# Mutating an antibody Fv against a VOC domain-containing protein

The target is a VOC domain-containing protein from the Rhizobium/Agrobacterium group.

Target sequence: MAFESILAGIAVADMQRARVWYSAFFDREPDRVPMATDMEWDFPGGSTVQVFKDEDRAGSSSATLVPDDLDAELARLAELGHQPKERSSGKFEVAIFEDMDGNRLVLAEPA

Starting Fv, numbered sequentially along each chain: VH: EVQLVQSGAEVKKPGSSVKVSCKASGGTFSTAVINWVRQAPGQGLEWMGGIFVFDDTTNYAQKFQGRVTITADESTSTAYMELSSLRSEDTAVYFCARDEYSGGLRFDIWGQGTMVTVSS VL: QSVLTQPPSASGTPGLRVTISCSGSSSNNLSRLVNWYQHLPGTAPKLLIHSNDKRASGVPDRFSGSKSGTSASLAISGLQSEDEADYYCAAVDLSLYDLVFGGGTKLTVL

Structure prediction before any mutation:
Amino acid sequence: MAFESILAGIAVADMQRARVWYSAFFDREPDRVPMATDMEWDFPGGSTVQVFKDEDRAGSSSATLVPDDLDAELARLAELGHQPKERSSGKFEVAIFEDMDGNRLVLAEPA
Amino acid sequence: EVQLVQSGAEVKKPGSSVKVSCKASGGTFSTAVINWVRQAPGQGLEWMGGIFVFDDTTNYAQKFQGRVTITADESTSTAYMELSSLRSEDTAVYFCARDEYSGGLRFDIWGQGTMVTVSS
Amino acid sequence: QSVLTQPPSASGTPGLRVTISCSGSSSNNLSRLVNWYQHLPGTAPKLLIHSNDKRASGVPDRFSGSKSGTSASLAISGLQSEDEADYYCAAVDLSLYDLVFGGGTKLTVL
Repeated sequence: MAFESILAGIAVADMQRARVWYSAFFDREPDRVPMATDMEWDFPGGSTVQVFKDEDRAGSSSATLVPDDLDAELARLAELGHQPKERSSGKFEVAIFEDMDGNRLVLAEPA
Repeated sequence: EVQLVQSGAEVKKPGSSVKVSCKASGGTFSTAVINWVRQAPGQGLEWMGGIFVFDDTTNYAQKFQGRVTITADESTSTAYMELSSLRSEDTAVYFCARDEYSGGLRFDIWGQGTMVTVSS
Repeated sequence: QSVLTQPPSASGTPGLRVTISCSGSSSNNLSRLVNWYQHLPGTAPKLLIHSNDKRASGVPDRFSGSKSGTSASLAISGLQSEDEADYYCAAVDLSLYDLVFGGGTKLTVL
């Protein structure tokens, strides 16, 4: 038996606010809304980010995203008023963002 | 087929409140996002707030925070907008609108509008 | 006064193309996803374009949207007399989560 894909789950408290935040963060609307409490964005290679309502877990999720051009994404996000909470350099360039609930969105690019 | 039908025109005095209803037919009300938008005479469109019916989560425009209350009643498929402490500047046509739940706050279905006149 | 700036009026000739612009003002907190609405006086507004360039259901393909840098545009090709209306762009303020409409453009078809 083999797994064919992966979805990264991010728990949020308010679906309307999350819809706005993540659509701006990903620069596009969700690819699907399979239920009222679940929005999904697909990425190349068969991965998916699934944003879902769970008040008890809101803010405790983390996902690592690999942009095709980290500097371009950082510039775009800065124009939206989103600054990384943390930056680091090394084998990877890393910028960490927090959503409205405190979930961690880690942007990473090999140096 | 989804339709939104609003309550009739109202004439109100300054300092009073108005409550406008928005009844949905067709589609699924329990997962709807119902928004309220107004247009004062000679002015553009202005968003007031909205409600996600599924969990009663509301968002209000900063301008109306403290004066507007948006509610929904699933048993009657009706959303309500109440605006308090009315002033003459609140004279406007008030629309309800449905937001398809897919991001970006897009309003694909609109009610017919309700004229609210505030005069002394 | 809206943070989304539209020309207050525009005019076009039947059969030709007209473009209506929408630009952010001094704020950098607006969503890049712009929607467009048509509003015929005495009726409810109608969604034309969502997500910058995607037509809403039932909207003719002569309506199109685009975004370039800090500006969004609505284009109407093959202009018809029934296209005479007010047109509004809209975007979300990401710091307040408020929907913001542009000031509107009155399109006249000459």

All structures and outcomes here come from computation, and none has been measured experimentally.

Trial 1. Light-chain N29K and L33V, both in CDR-L1, make predicted binding far weaker than in the starting design. Originally, Leu33 rests against target Ser23 and Arg28, while Asn29 grazes target Glu79, Leu80 and Gly81. The variant cannot be placed reliably, so its contacts are unknown. The shorter valine may fail to reach the surface that leucine covers, but the lysine could also be responsible. The starting design remains the incumbent.

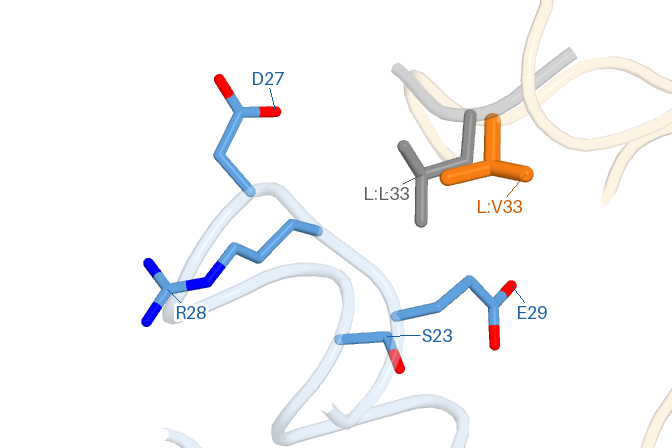
Light-chain L33V near target Ser23, Asp27, Arg28 and Glu29, with the old side chain gray, the new one orange and target residues blue. Each close-up shows one of several predicted models, with close polar atoms joined by dashes; some don't hold up in repeat predictions, and the text doesn't count them.

Trial 2. Heavy-chain S102V, in CDR-H3, has a positive predicted effect. Serine only skims target Arg19 and Glu29, whereas valine makes a backbone hydrogen bond to Arg19. Its branched side chain may steady the loop in a suitable shape. The gain comes despite lost heavy-chain contacts: Val33 with target Gln16, Phe52 with target Met15, and the Asp99 salt bridge to target Arg19. S102V is carried forward.

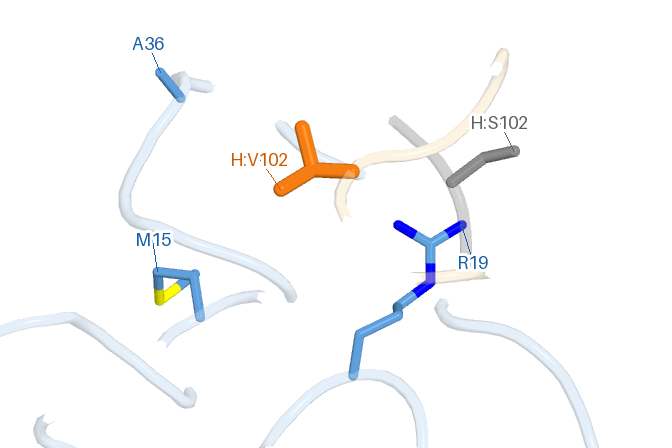
Heavy-chain S102V near target Met15, Arg19 and Ala36, with the old binder laid onto the new pose.

Trial 3. With heavy-chain Y101D and L105Y, both in CDR-H3, the design outperforms the incumbent in silico. Tyr101 lies against target Arg19, which the smaller aspartate hardly reaches. Leu105 has no consistent partner in the incumbent, but tyrosine extends to target Val20. Covering that nonpolar side chain may help, as may placing an acid near the arginine, though the two effects cannot be separated. Both mutations are kept.

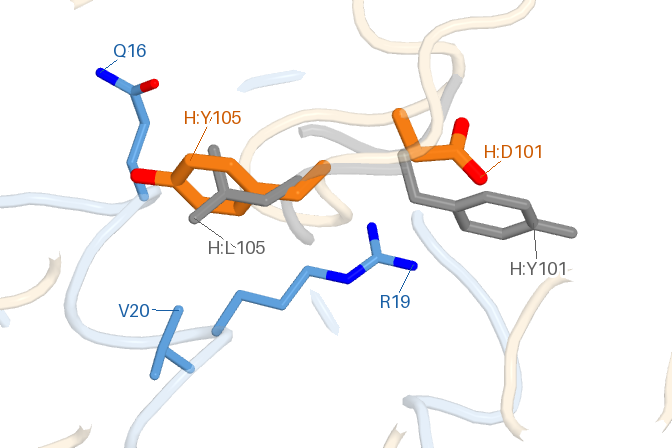
Heavy-chain Y101D and L105Y with target Gln16, Arg19 and Val20.

Trial 4. Heavy-chain F52L and R106G with light-chain Y97P have a strongly negative predicted effect. In the incumbent, Phe52 of CDR-H2 covers target Met15, Gln16 and Ala36, Arg106 of CDR-H3 forms a salt bridge with target Glu29, and Tyr97 of CDR-L3 meets target Arg17 and Val20. No trustworthy complex emerges for the variant. Losing two rings and a charge pair together plausibly removes too much support. The incumbent stays.

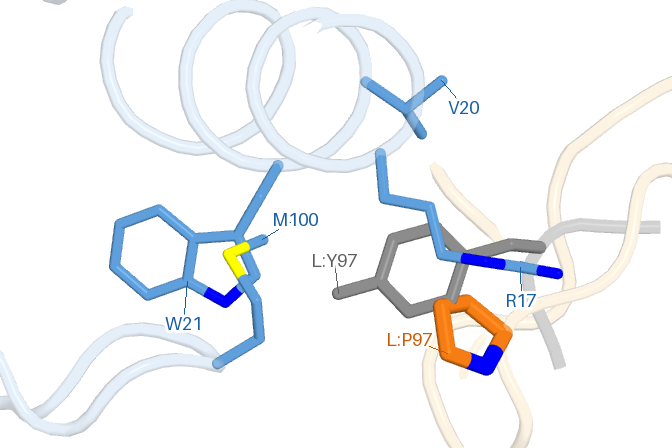
Light-chain Y97P with target Arg17, Val20, Trp21 and Met100.

Trial 5. Heavy-chain D55S and light-chain S51G leave predicted binding about the same. In CDR-H2, the Asp55 salt bridge to target Lys53 gives way to a faint serine contact. In CDR-L2, glycine makes a backbone hydrogen bond to target Glu29, which Ser51 only brushes in the incumbent. The loss and gain may cancel, or both may be minor. Neither mutation is kept.

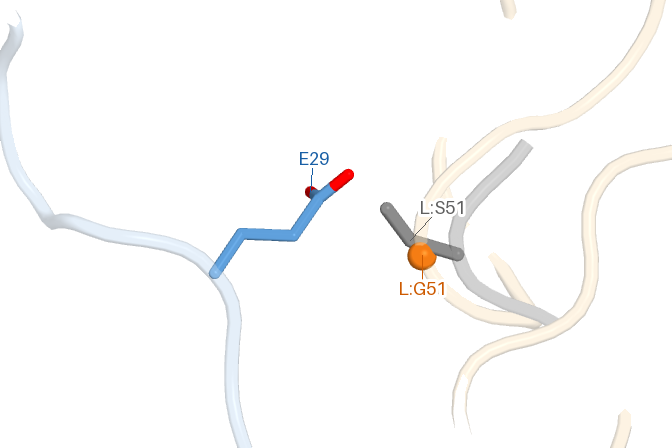
Light-chain S51G beside target Glu29.

Trial 6. Predicted binding is weaker with heavy-chain V102S and light-chain D98E. In the incumbent, Val102 packs against target Met15 as well as making its backbone hydrogen bond to target Arg19. Serine retains only glancing contacts. Position 98 of CDR-L3 has no stable target partner with either acid. The reversion is therefore the likelier cause, in agreement with trial 2, and the incumbent is unchanged.

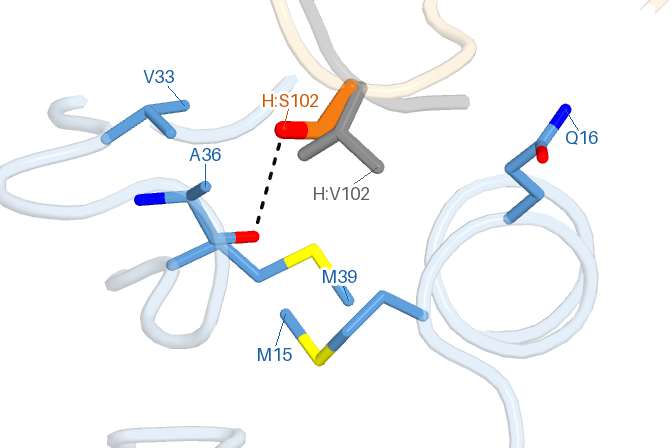
Heavy-chain V102S among target Met15, Gln16, Val33, Ala36 and Met39.

Trial 7. Heavy-chain V102D, on its own, underperforms by a wide margin in silico. Aspartate preserves the backbone hydrogen bond to target Arg19 and even adds packing and a salt bridge there, but it gives up target Met15. A likely explanation is that this partly nonpolar site suits valine, and that stripping water from a carboxylate costs more than the salt bridge returns. Val102 stays.

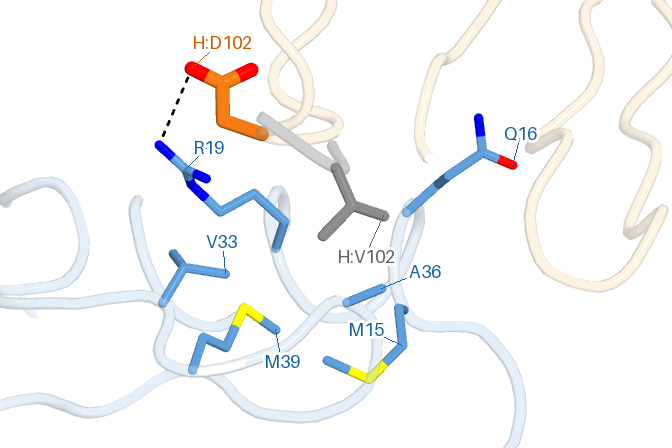
Heavy-chain V102D among target Met15, Gln16, Arg19, Val33, Ala36 and Met39.

Trial 8. The predicted effect of light-chain Y97W is negative. Tryptophan keeps this CDR-L3 position's contacts with target Arg17 and Val20 and also reaches target Trp21 and Met100. Elsewhere, light-chain Arg32 loses its salt bridge to target Glu79, light-chain Leu94 leaves target Ala24, and heavy-chain Thr57 leaves target Asp14. The larger ring may gain its local fit by shifting the rest of the interface. Tyrosine is retained.

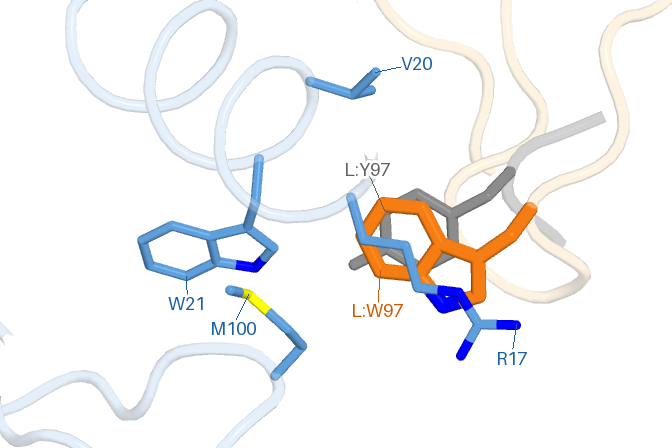
Light-chain Y97W with target Arg17, Val20, Trp21 and Met100.

Trial 9. Heavy-chain F52I, N59E and R106I give much weaker predicted binding. Ile52 scarcely meets target Met15 and Gln16, which the phenyl ring covers. Asn59, in CDR-H2, hydrogen-bonds to target Asp14 and Arg17; glutamate forms a salt bridge with the arginine but brings negative charge close to the aspartate. Ile106 forfeits the salt bridge to target Glu29 and finds no steady replacement. Any of these could contribute, and all three mutations are dropped.

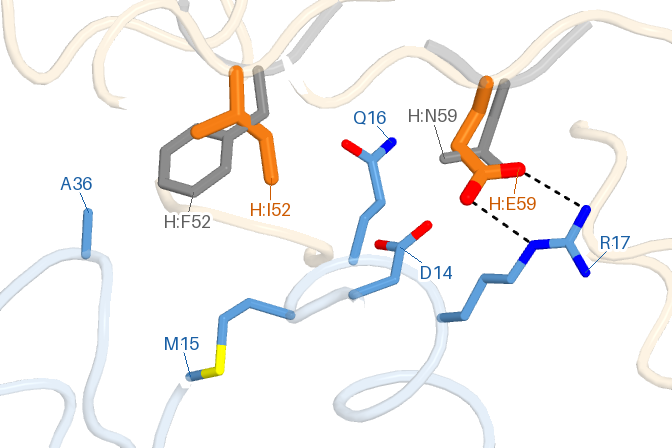
Heavy-chain N59E and F52I with target Asp14, Met15, Gln16, Arg17 and Ala36.

Trial 10. Heavy-chain F54L, in CDR-H2, gives stronger predicted binding. Phenylalanine sits against target Thr37, while leucine only grazes target Ala36 and Thr37, so the local contacts do not explain the gain. Heavy-chain Val102, however, now also packs against target Gln16 and Ala36, suggesting that the smaller residue lets CDR-H3 settle closer. F54L joins the incumbent.

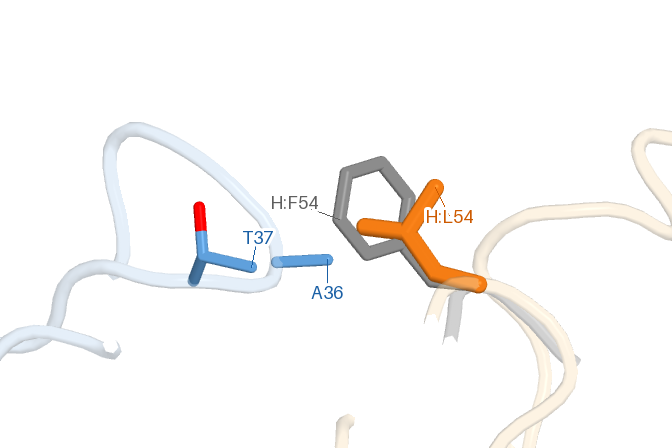
Heavy-chain F54L beside target Ala36 and Thr37.

Trial 11. Combining heavy-chain D101E with light-chain N29R and L33F has a positive predicted effect. In the incumbent, Asp101 forms a salt bridge with target Arg19 but lies near the like-charged target Glu29. The longer glutamate keeps the bridge, avoids that close approach and packs against target Arg19 and Val33. In CDR-L1, Arg29 lies along target Leu80 and Gly81, which asparagine hardly reaches. Phe33 spans target Ser23, Arg28 and Glu29, where leucine meets only Glu29. Added reach may help at each site, though no mutation is tested alone. All three are carried forward.

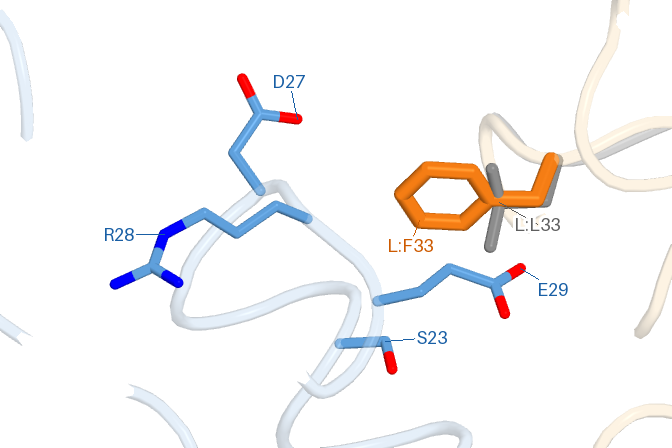
Light-chain L33F with target Ser23, Asp27, Arg28 and Glu29.

Trial 12. A variant carrying heavy-chain F52Y and light-chain V92Y greatly underperforms in silico. Tyr52 keeps the ring's contacts and adds a hydrogen bond to the backbone of target Ala36. Tyr92, in CDR-L3, meets target Val20 just as valine does. Packing is lost elsewhere, between heavy-chain Asn59 and target Arg17, heavy-chain Val102 and target Ala36, and light-chain Arg29 and target Leu80. Extra bulk at either site may pry these contacts apart. The incumbent stands.

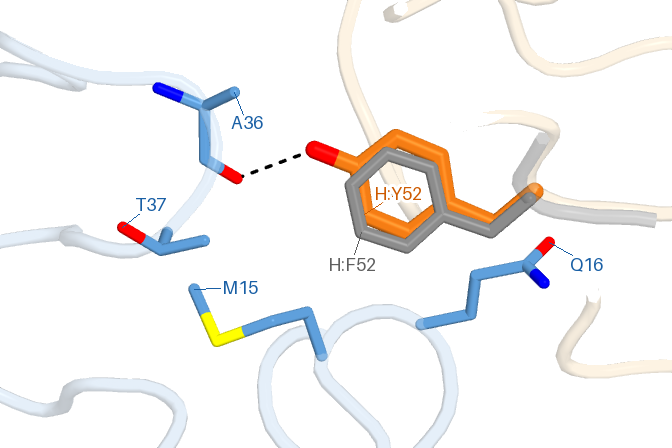
Heavy-chain F52Y with target Met15, Gln16, Ala36 and Thr37.

Trial 13. Light-chain S51P and L94P weaken predicted binding. Ser51 hydrogen-bonds to target Glu29 in the incumbent, whereas proline, lacking a donor, can only rest against it. Leu94 of CDR-L3 packs against target Ala24 and Leu80, and proline leaves this nonpolar patch lightly touched. Either loss could matter, as could proline's constraint on the backbone. Both mutations are discarded.

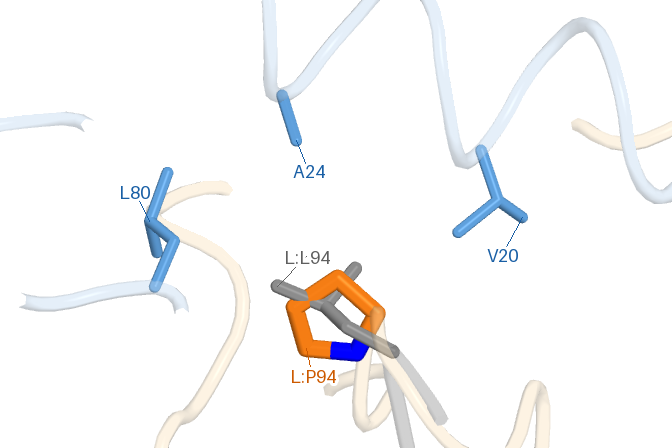
Light-chain L94P with target Val20, Ala24 and Leu80.

Trial 14. The predicted effect of light-chain R32S, in CDR-L1, is roughly neutral. The salt bridge to target Glu79 disappears, and serine merely brushes target Asp27. That bridge seems to contribute little overall, perhaps because water solvates the separated charges about as well. The incumbent keeps Arg32.

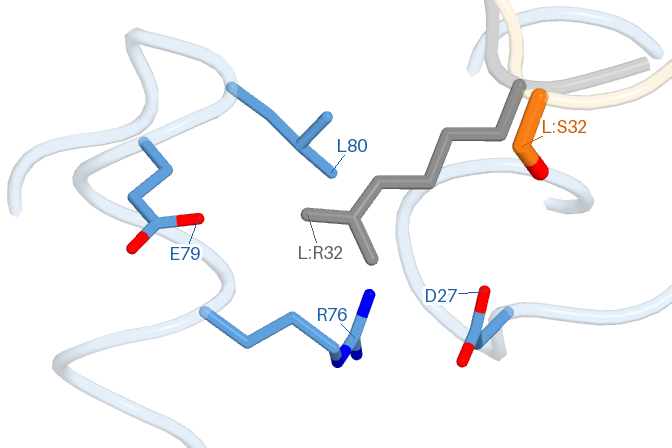
Light-chain R32S with target Asp27, Arg76, Glu79 and Leu80.

Trial 15. With heavy-chain G103Y, in CDR-H3, predicted binding is far weaker. Glycine lightly contacts target Gln16, Arg19 and Val20. Tyrosine packs against target Met15 and Gln16 and makes a backbone hydrogen bond to target Arg19. However, heavy-chain Phe52 and Val102 both lose target Met15, and heavy-chain Asn59 no longer packs against target Arg17. The ring appears to displace better-fitting neighbours, and the loop may also need glycine's flexibility. The mutation is not kept.

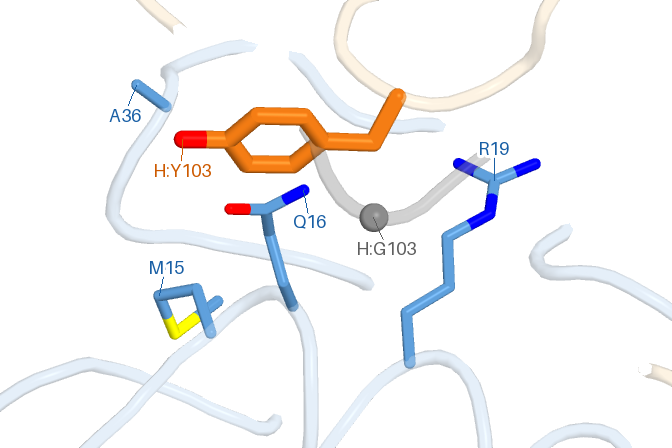
Heavy-chain G103Y with target Met15, Gln16, Arg19 and Ala36.

Trial 16. Heavy-chain G104K with light-chain R29I and L94D has a large negative predicted effect. In the incumbent, Gly104 of CDR-H3 skims target Arg19, Arg29 covers target Leu80 and Gly81, and Leu94 covers target Ala24 and Leu80. The variant's placement is too uncertain to assign contacts. A lysine near an arginine and an acid facing a nonpolar patch are both plausible liabilities, and isoleucine may lack arginine's reach. The incumbent is retained.

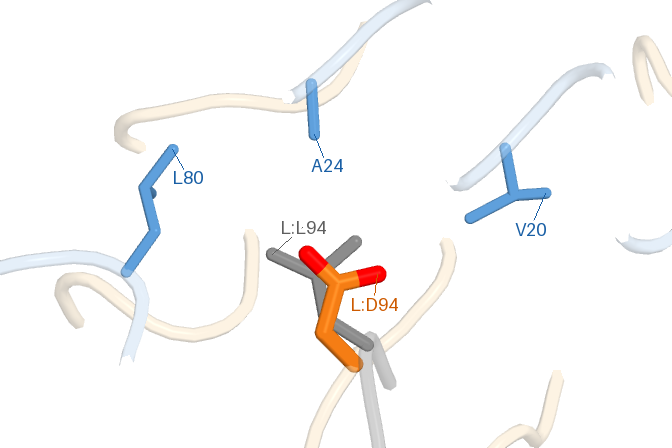
Light-chain L94D near target Val20, Ala24 and Leu80, with the variant laid onto the earlier design's pose.

The best design overall comes from trial 11. It carries heavy-chain F54L, Y101E, S102V and L105Y with light-chain N29R and L33F. Its interface is modelled with confidence, and its predicted binding is far stronger than that of the starting design.

Final sequence: VH: EVQLVQSGAEVKKPGSSVKVSCKASGGTFSTAVINWVRQAPGQGLEWMGGIFVLDDTTNYAQKFQGRVTITADESTSTAYMELSSLRSEDTAVYFCARDEEVGGYRFDIWGQGTMVTVSS VL: QSVLTQPPSASGTPGLRVTISCSGSSSNRLSRFVNWYQHLPGTAPKLLIHSNDKRASGVPDRFSGSKSGTSASLAISGLQSEDEADYYCAAVDLSLYDLVFGGGTKLTVL

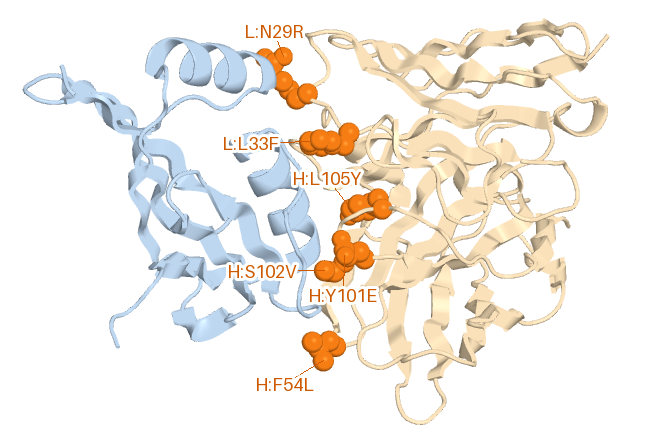
The whole final complex, with the target pale blue, the binder pale orange and side chains that differ from the start as orange spheres.

The predictions favor a binder centred on the target helix around Met15 to Val20. On the heavy chain, the clearest preferences are a compact nonpolar valine at 102, against target Met15, Gln16 and Ala36, and leucine over phenylalanine at 54. Phe52 shares the valine's patch, and every variant replacing it fares much worse, although each carries other mutations. Around this core, the favored design pairs heavy-chain Glu101 with target Arg19, heavy-chain Arg106 with target Glu29, and the neutral amide of heavy-chain Asn59 with target Asp14 and Arg17. Heavy-chain Tyr105 has no steady contact in the final model, so its value is uncertain.

On the light chain, the predictions favor Val92 and Tyr97 over target Val20, nonpolar Leu94 against target Ala24 and Leu80, aromatic Phe33 across target Ser23, Arg28 and Glu29, and the long Arg29 along target Leu80 and Gly81. Most of this evidence comes from combined mutations. The salt bridge to target Glu79 looks dispensable, and the heavy-chain bridge to target Lys53 may be too.

The predictions disfavor aspartate or serine at heavy-chain 102, tyrosine at heavy-chain 103 and tryptophan at light-chain 97. Less directly, they argue against added bulk at light-chain 92 and against proline or an acid at light-chain 94. Above all, they favor preserving the packing around target Met15 and Ala36 over adding a salt bridge, hydrogen bond or larger ring that disturbs it.